# A nanobody against the Effusibacillus 2Fe-2S iron-sulfur cluster-binding protein

Target sequence: MKKSKVRIMPHNKSVEVRTGTMFLTAAILARVPLQHRCGGKGSCGTCKARIDSQFPLSSLTRWEERLLSQEEIGDGFRLSCQCRVTGESTLTVPESPLQRIVKQHLKPQ

Starting nanobody, numbered sequentially along the chain: QVQLQESGGGLVQPGGSLRLSCAASGTGFYLKAMGWYRQAPGKERELVASIYSKGRTNYAESVEGRFTISRDNVKNTLYLQMNSLKPEDTAMYYCRDRYSESWGQGTQVTVSS

The predicted pose of the binder on its target:
């Protein structure tokens, strides 16, 4: 059974998962917050993240083509629930507003 | 339709240099995330380097510091400058839009005494 290391940034956490595991699942296993309002079905677009991999990534899904702009796609964003781990990879998640507030003390408007 | 043509491979001695080129035809090259991949006999195809539409680059650890990916959006061409070549760099090299199903025919790089 082949496992691959997924580094999750900016949190600098790593997990090993089976090849074929969704990147969203890797983030959940690493306990890194990543929105997935639709439960990983691809229909909501909230699981956006940058994905870099040592191996070819799966082709864009129809959900990704509809929910990501060409600029986002060209800058390396995928839906983490639509892209599977194929080898050593880095998943870069956006920092949530709540995480920023917690780190810098609560000063919301 | 994107059509890709790799060139620039060849036989070199260890420590030598090569520059690979990938000519892209079609529209929208400047918007695409592009990558160089390689496949050695008996191994899986792996990413060597990628360059995103805004210029951010990423390299496989095994080539970092020796290889440089670049793009020319006027000429619709992707480049890979390969310095300090080693026998383990021997492979068929492919360029690709990182997310399409298209592959070029590849260009062979052989590093041997």
């Amino acid at each position: 059974m082949k496992k691959s290391k997924v580094r999750i940034m900016p949190h600098n956490k790593s997990v090993e998962v089976r090849t074929g595991t969704m990147f969203l699942t890797a983030a959940i296993l690493a306990r890194v917050p990543l929105q997935h309002r639709c439960g990983g079905k691809g229909s909501c677009g909230t699981c956006k993240a940058r994905i870099d991999s040592q191996f070819p990534l799966s082709s864009l899904t129809r959900w990704e083509e509809r929910l990501l702009s060409q600029e986002e796609i060209g800058d390396g964003f995928r839906l983490s629930c639509q892209c599977r781990v194929t080898g050593e990879s880095t998943l870069t998640v956006p920092e949530s507003p709540l995480q920023r507030i917690v780190k810098q003390h609560l000063k919301p408007q | 339709q994107v059509q890709l043509q790799e060139s620039g491979g060849g036989l070199v001695q260890p420590g030598g240099s090569l520059r690979l080129s990938c000519a892209a035809s079609g529209t929208g090259f400047y918007l695409k995330a592009m990558g160089w991949y390689r496949q050695a006999p008996g191994k899986e195809r792996e990413l060597v380097a990628s360059i995103y539409s805004k210029g951010r680059t990423n390299y496989a650890e095994s080539v970092e510091g020796r290889f440089t990916i670049s793009r020319d959006n006027v000429k619709n061409t992707l480049y890979l400058q390969m310095n300090s070549l080693k026998p383990e760099d021997t492979a068929m090299y492919y360029c690709r839009d990182r997310y399409s199903e298209s592959w070029g025919q590849g260009t062979q790089v052989t590093v041997s005494s």

All structures here are computed, and every verdict on binding comes from a predicted score for the interface, not from measurement.

## CDR2 and CDR3 around target D52 and I73

The first variant, Y52→F + R96→D, leaves predicted binding essentially unchanged. Binder Y52 hydrogen-bonds to target D52 and rests against G74, D75 and G76. Phenylalanine lacks the hydroxyl for that bond but stays against D75 and G76, suggesting that the ring matters more. Binder R96 only grazes target P56 and L57, and D96 makes no steady contact. Binder Y99 also loses its packing on target L60 and I73. The starting design remains the incumbent, the best so far and the basis for the next variant.

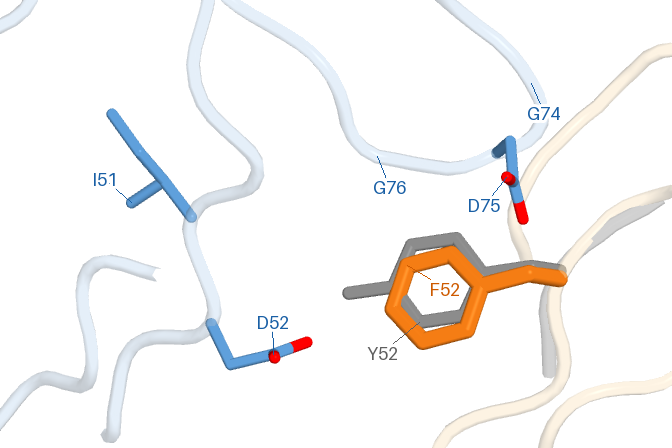
Y52→F beside target D52 and G74–G76, with the old side chain gray, the new one orange and target residues blue. Here and below, any dashes link polar atoms that lie close in one sampled model; some don't hold up in repeat predictions, and the text doesn't count them.

N58→D + Y99→L gives a predicted loss. In the incumbent, binder N58 just reaches target D52, while Y99 lies against target L60, I73 and R78. The variant cannot be placed with confidence. An aspartate near D52 may be repelled, and leucine offers less surface than tyrosine, but the two effects cannot be separated.

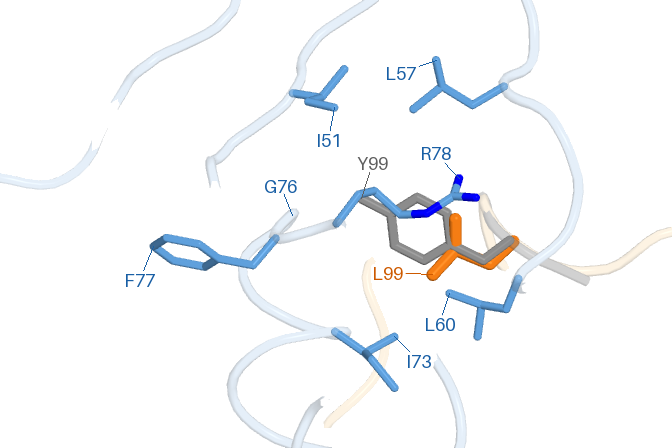
Y99→L among target L57, L60, I73 and R78.

With N58→D + S100→G, predicted binding is reduced, and the pose is again uncertain. Binder S100 has only a glancing contact with target S59, though glycine could loosen CDR3. The shared aspartate makes charge repulsion a plausible cause of both losses, without proving it.

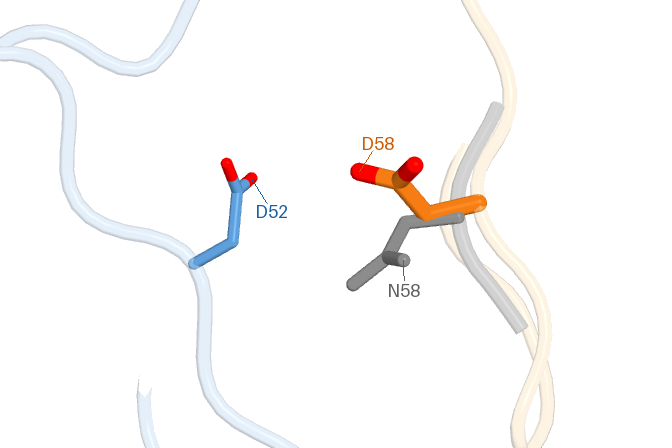
N58→D next to target D52.

N58→W + Y99→M is about level with the incumbent by the score. Tryptophan turns the slight contact with target D52 into real packing. Methionine still covers target L60 and I73 but not R78, and binder R56 loses its hydrogen bond to the backbone of target D75. These changes may offset one another, and neither replacement is kept.

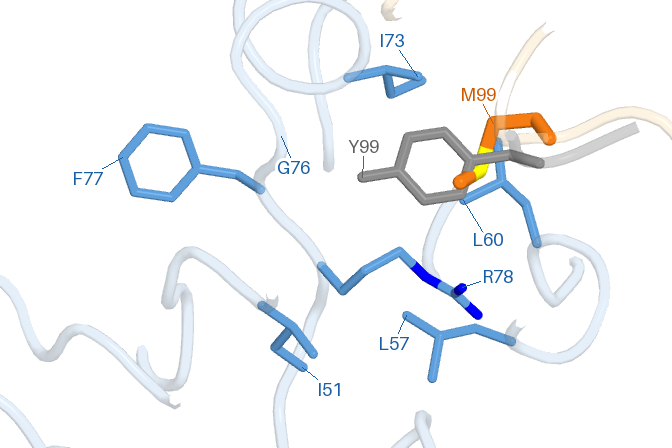
Y99→M among target L57, L60, I73 and R78.

## The helix end at target G74–G76 and its surroundings

Y52→N brings a large predicted loss. Where tyrosine spans target D52 and G74–G76, asparagine yields no reliable pose. Glycines leave the backbone exposed for a flat ring to lie on, and a short amide probably cannot cover that surface.

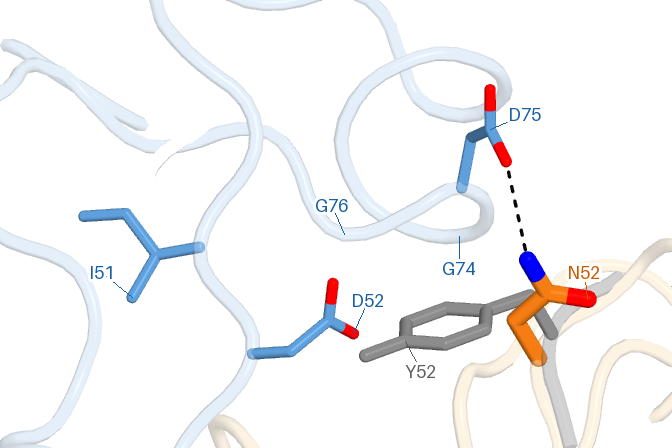
Y52→N beside target D52 and G74–G76.

The A33→F variant is inferior by the score. Binder A33 fits against target G74, whereas the much larger phenylalanine hardly meets it, and the salt bridge from binder R98 to target D52 disappears. The space seems to suit a small side chain, with extra bulk shifting the neighbouring contacts.

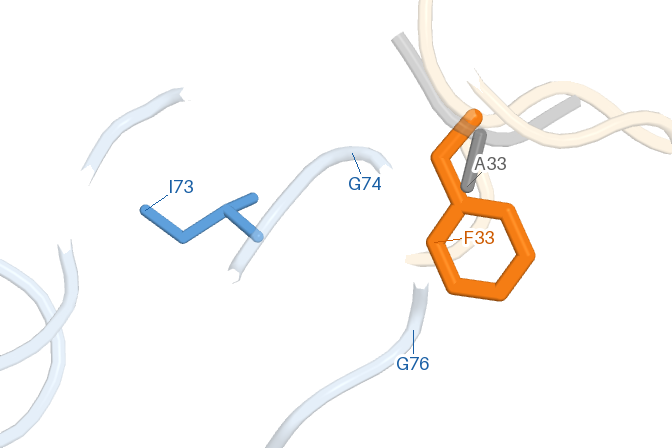
A33→F near target I73, G74 and G76.

For K32→H + Y52→H, predicted binding is sharply reduced, with no dependable placement on the target. Binder K32 only brushes target G74, so the tyrosine is the likelier cause. Histidine is aromatic, but its smaller, more polar ring may be a poor substitute over G74–G76.

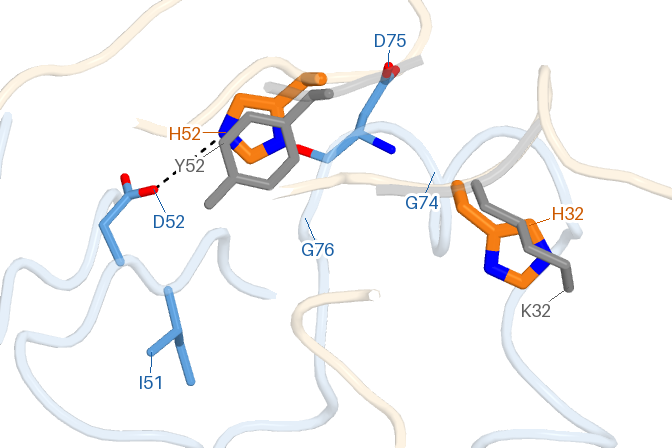
Y52→H and K32→H near target D52 and G74–G76.

K54→E + S100→L produces a large predicted loss. Binder K54 and S100 are at the fringe of the interface, lightly touching target D75 and S59 respectively, yet the variant has no well-defined pose. Glutamate could be repelled by target E71 and D75, or leucine could disturb CDR3. The slight original contacts do not settle which.

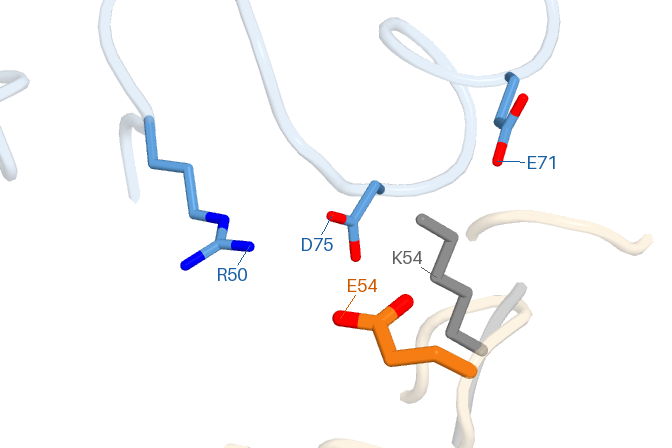
K54→E near target R50, E71 and D75, with the variant laid onto the earlier design's pose.

## Target S59 and the surface around D52

E101→M gives a predicted gain. Both glutamate and methionine pack against target S59, so the contacts do not explain the difference. One possibility is that a charged group is costly to shield from water here, where it has no salt-bridge partner. This variant becomes the incumbent.

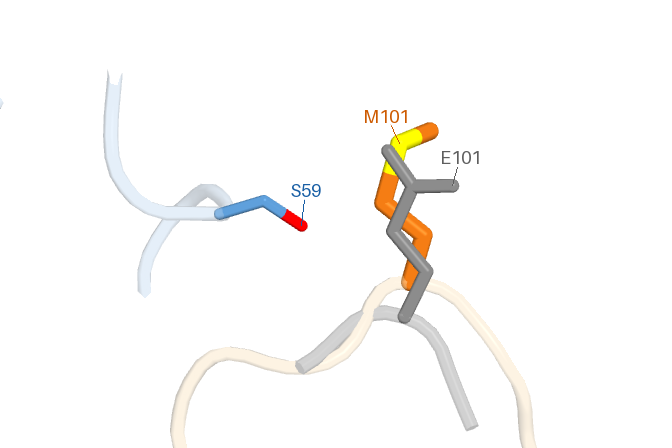
E101→M beside target S59.

Y52→T is far inferior to the new incumbent by the score. Tyrosine's contacts with target D52 and G74–G76 give way to an uncertain pose. Threonine has a hydroxyl, but it sits close to the backbone and presumably cannot replace the reach and flat face of the ring.

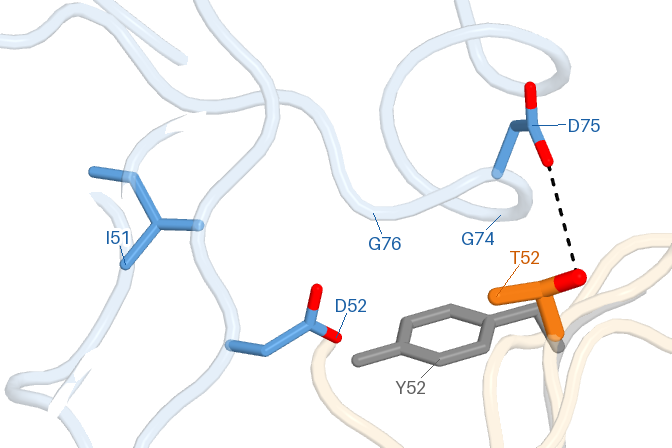
Y52→T beside target D52 and G74–G76.

Combining A33→V + Y52→N greatly reduces predicted binding. Both original binder residues rest on target G74, and the variant cannot be positioned confidently. Since Y52→N alone already causes a large predicted loss, this says little about valine at 33.

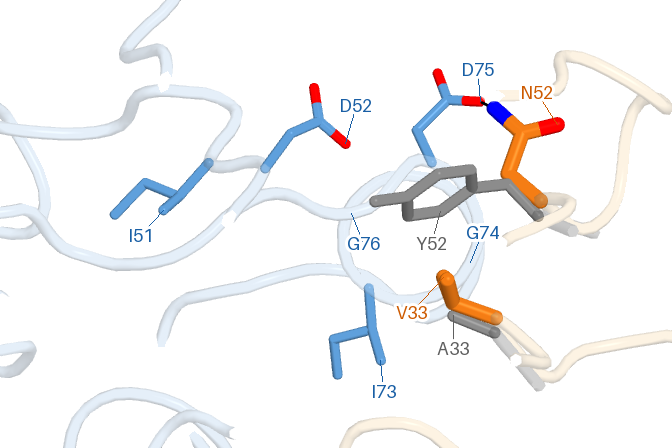
Y52→N and A33→V near target D52 and I73–G76.

With N58→H + M101→S, predicted binding is improved. Histidine packs against target D52, which asparagine scarcely reached, while serine retains only a slight contact with target S59. Binder R98 also gains a hydrogen bond to the backbone of target I51. A modest polar ring may suit the aspartate, and position 101 stays uncharged, but neither replacement can be credited alone. Both pass into the new incumbent.

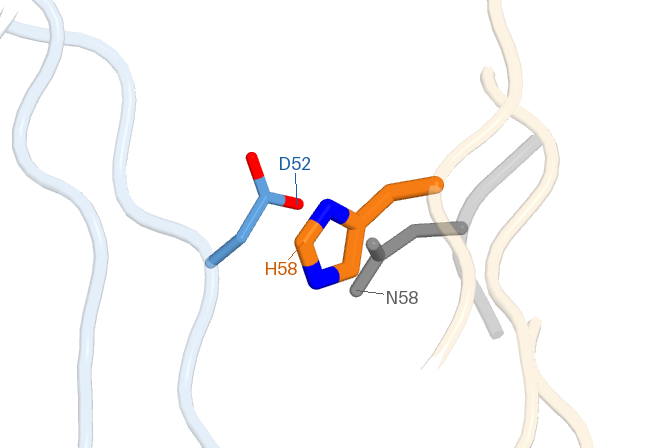
N58→H next to target D52.

## Backbone contacts at target G74 and I51

Y52→L + S53→R results in a large predicted loss. Binder S53 nestles against target G74 and hydrogen-bonds to its backbone, including a main-chain to main-chain bond. The variant has no trustworthy pose. Arginine may crowd this close fit, and leucine lacks tyrosine's flat ring, so either could be responsible.

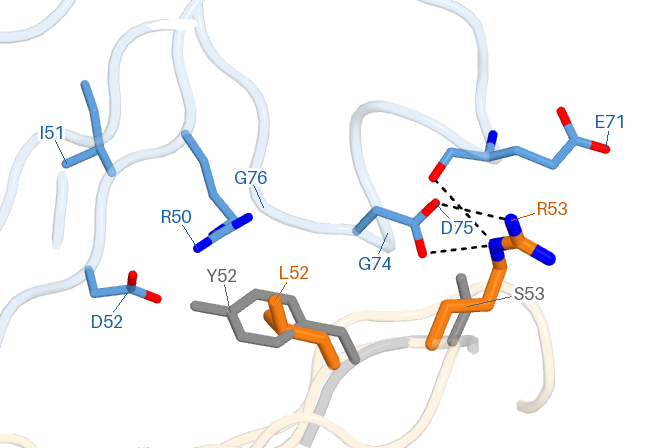
S53→R and Y52→L near target D52, E71 and G74–G76.

Under Y52→S, predicted binding falls steeply. Serine packs on target D75 and hydrogen-bonds to it, but gives up tyrosine's contacts with target D52, G74 and G76. A new polar bond apparently does not compensate for the broad coverage of the ring.

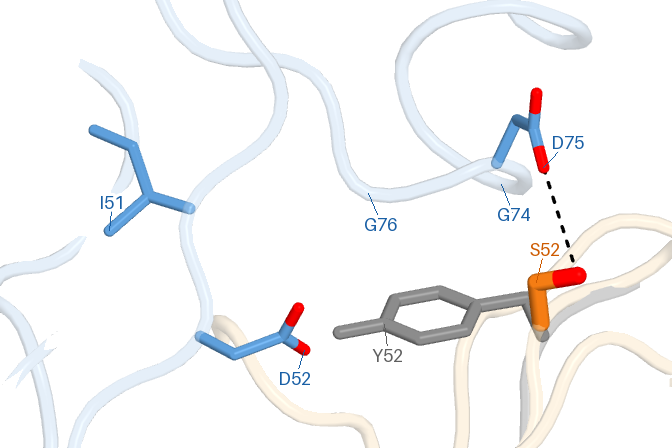
Y52→S beside target D52 and G74–G76.

The L31→M + S53→D variant is far inferior by the score, and its pose is unresolved. In the incumbent, binder L31 only skims target Q70 and G74, whereas S53 is bonded to the G74 backbone. Aspartate is the stronger suspect, as it would bring negative charge toward backbone carbonyls and target E71 and D75, though it is not tested alone.

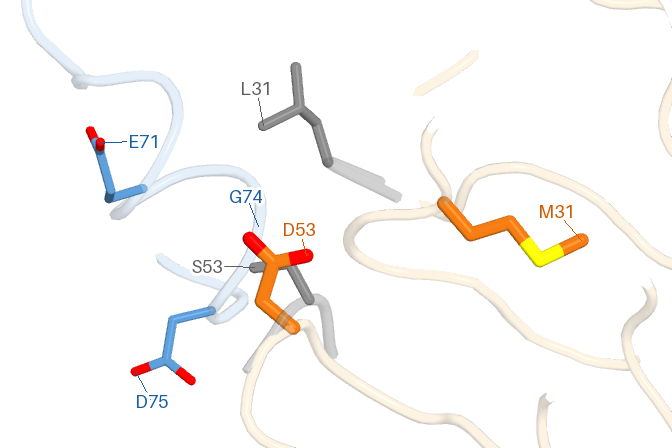
S53→D and L31→M near target E71, G74 and D75.

R98→L yields a predicted gain. Arginine forms a salt bridge with target D52 and a hydrogen bond to the I51 backbone, while leucine merely grazes target L57. Binder Y99 also loses a hydrogen bond to the backbone of target G76. These lost contacts do not account for the gain, although a long, charged side chain may cost more to confine than its bonds repay. The replacement is kept.

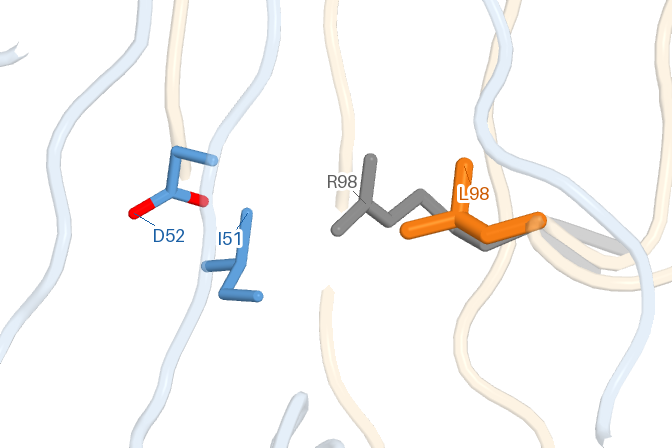
R98→L near target I51 and D52.

## The whole interface

The best design carries N58→H + R98→L + E101→S relative to the start. Its predicted binding is greatly improved, and its interface is modelled with confidence.

Final sequence: QVQLQESGGGLVQPGGSLRLSCAASGTGFYLKAMGWYRQAPGKERELVASIYSKGRTHYAESVEGRFTISRDNVKNTLYLQMNSLKPEDTAMYYCRDLYSSSWGQGTQVTVSS

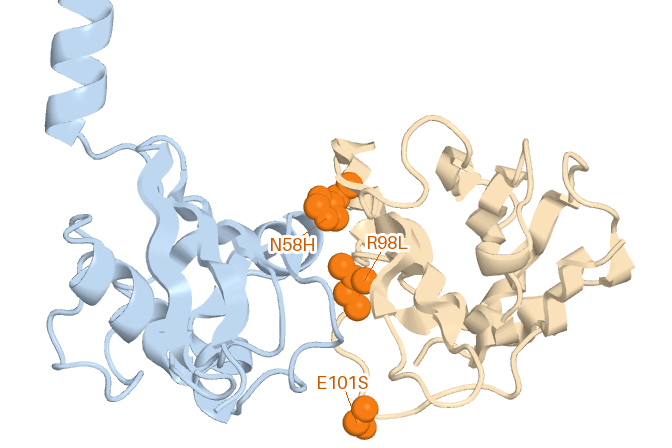
The final complex, with the target pale blue, the binder pale orange and side chains that differ from the start as orange spheres.

The predictions favor a six-membered aromatic ring at binder position 52, lying over the target's G74–G76 stretch. Tyrosine also reaches target D52, and phenylalanine appears tolerated, but every other replacement tried there accompanies a large predicted loss. Small neighbours seem to suit target G74: alanine at binder 33, and serine at 53 with its bonds to the backbone.

Target D52 is met in the final model by packing from binder H58 and a salt bridge from R56, which also hydrogen-bonds to the D75 backbone despite lying near the like-charged target R50. Binder Y99 covers target L60, I73 and R78 and bonds through its backbone to S59, so a large, mostly nonpolar side chain looks appropriate there. Beside it, the predictions favor leucine over arginine at 98 and an uncharged residue at 101.

The framework contributes too, although these positions are not varied. Binder Y37 and W103 lie against target P56, E44 and E46 against F55, and L47 pairs its backbone with that of Q54.

The predictions argue against losing the six-membered ring at 52 or putting a bulky residue at 33. More tentatively, because the evidence comes from paired replacements, they disfavor a charged residue at 53 and acidic residues at 54 or 58, close to the target's own carboxylates.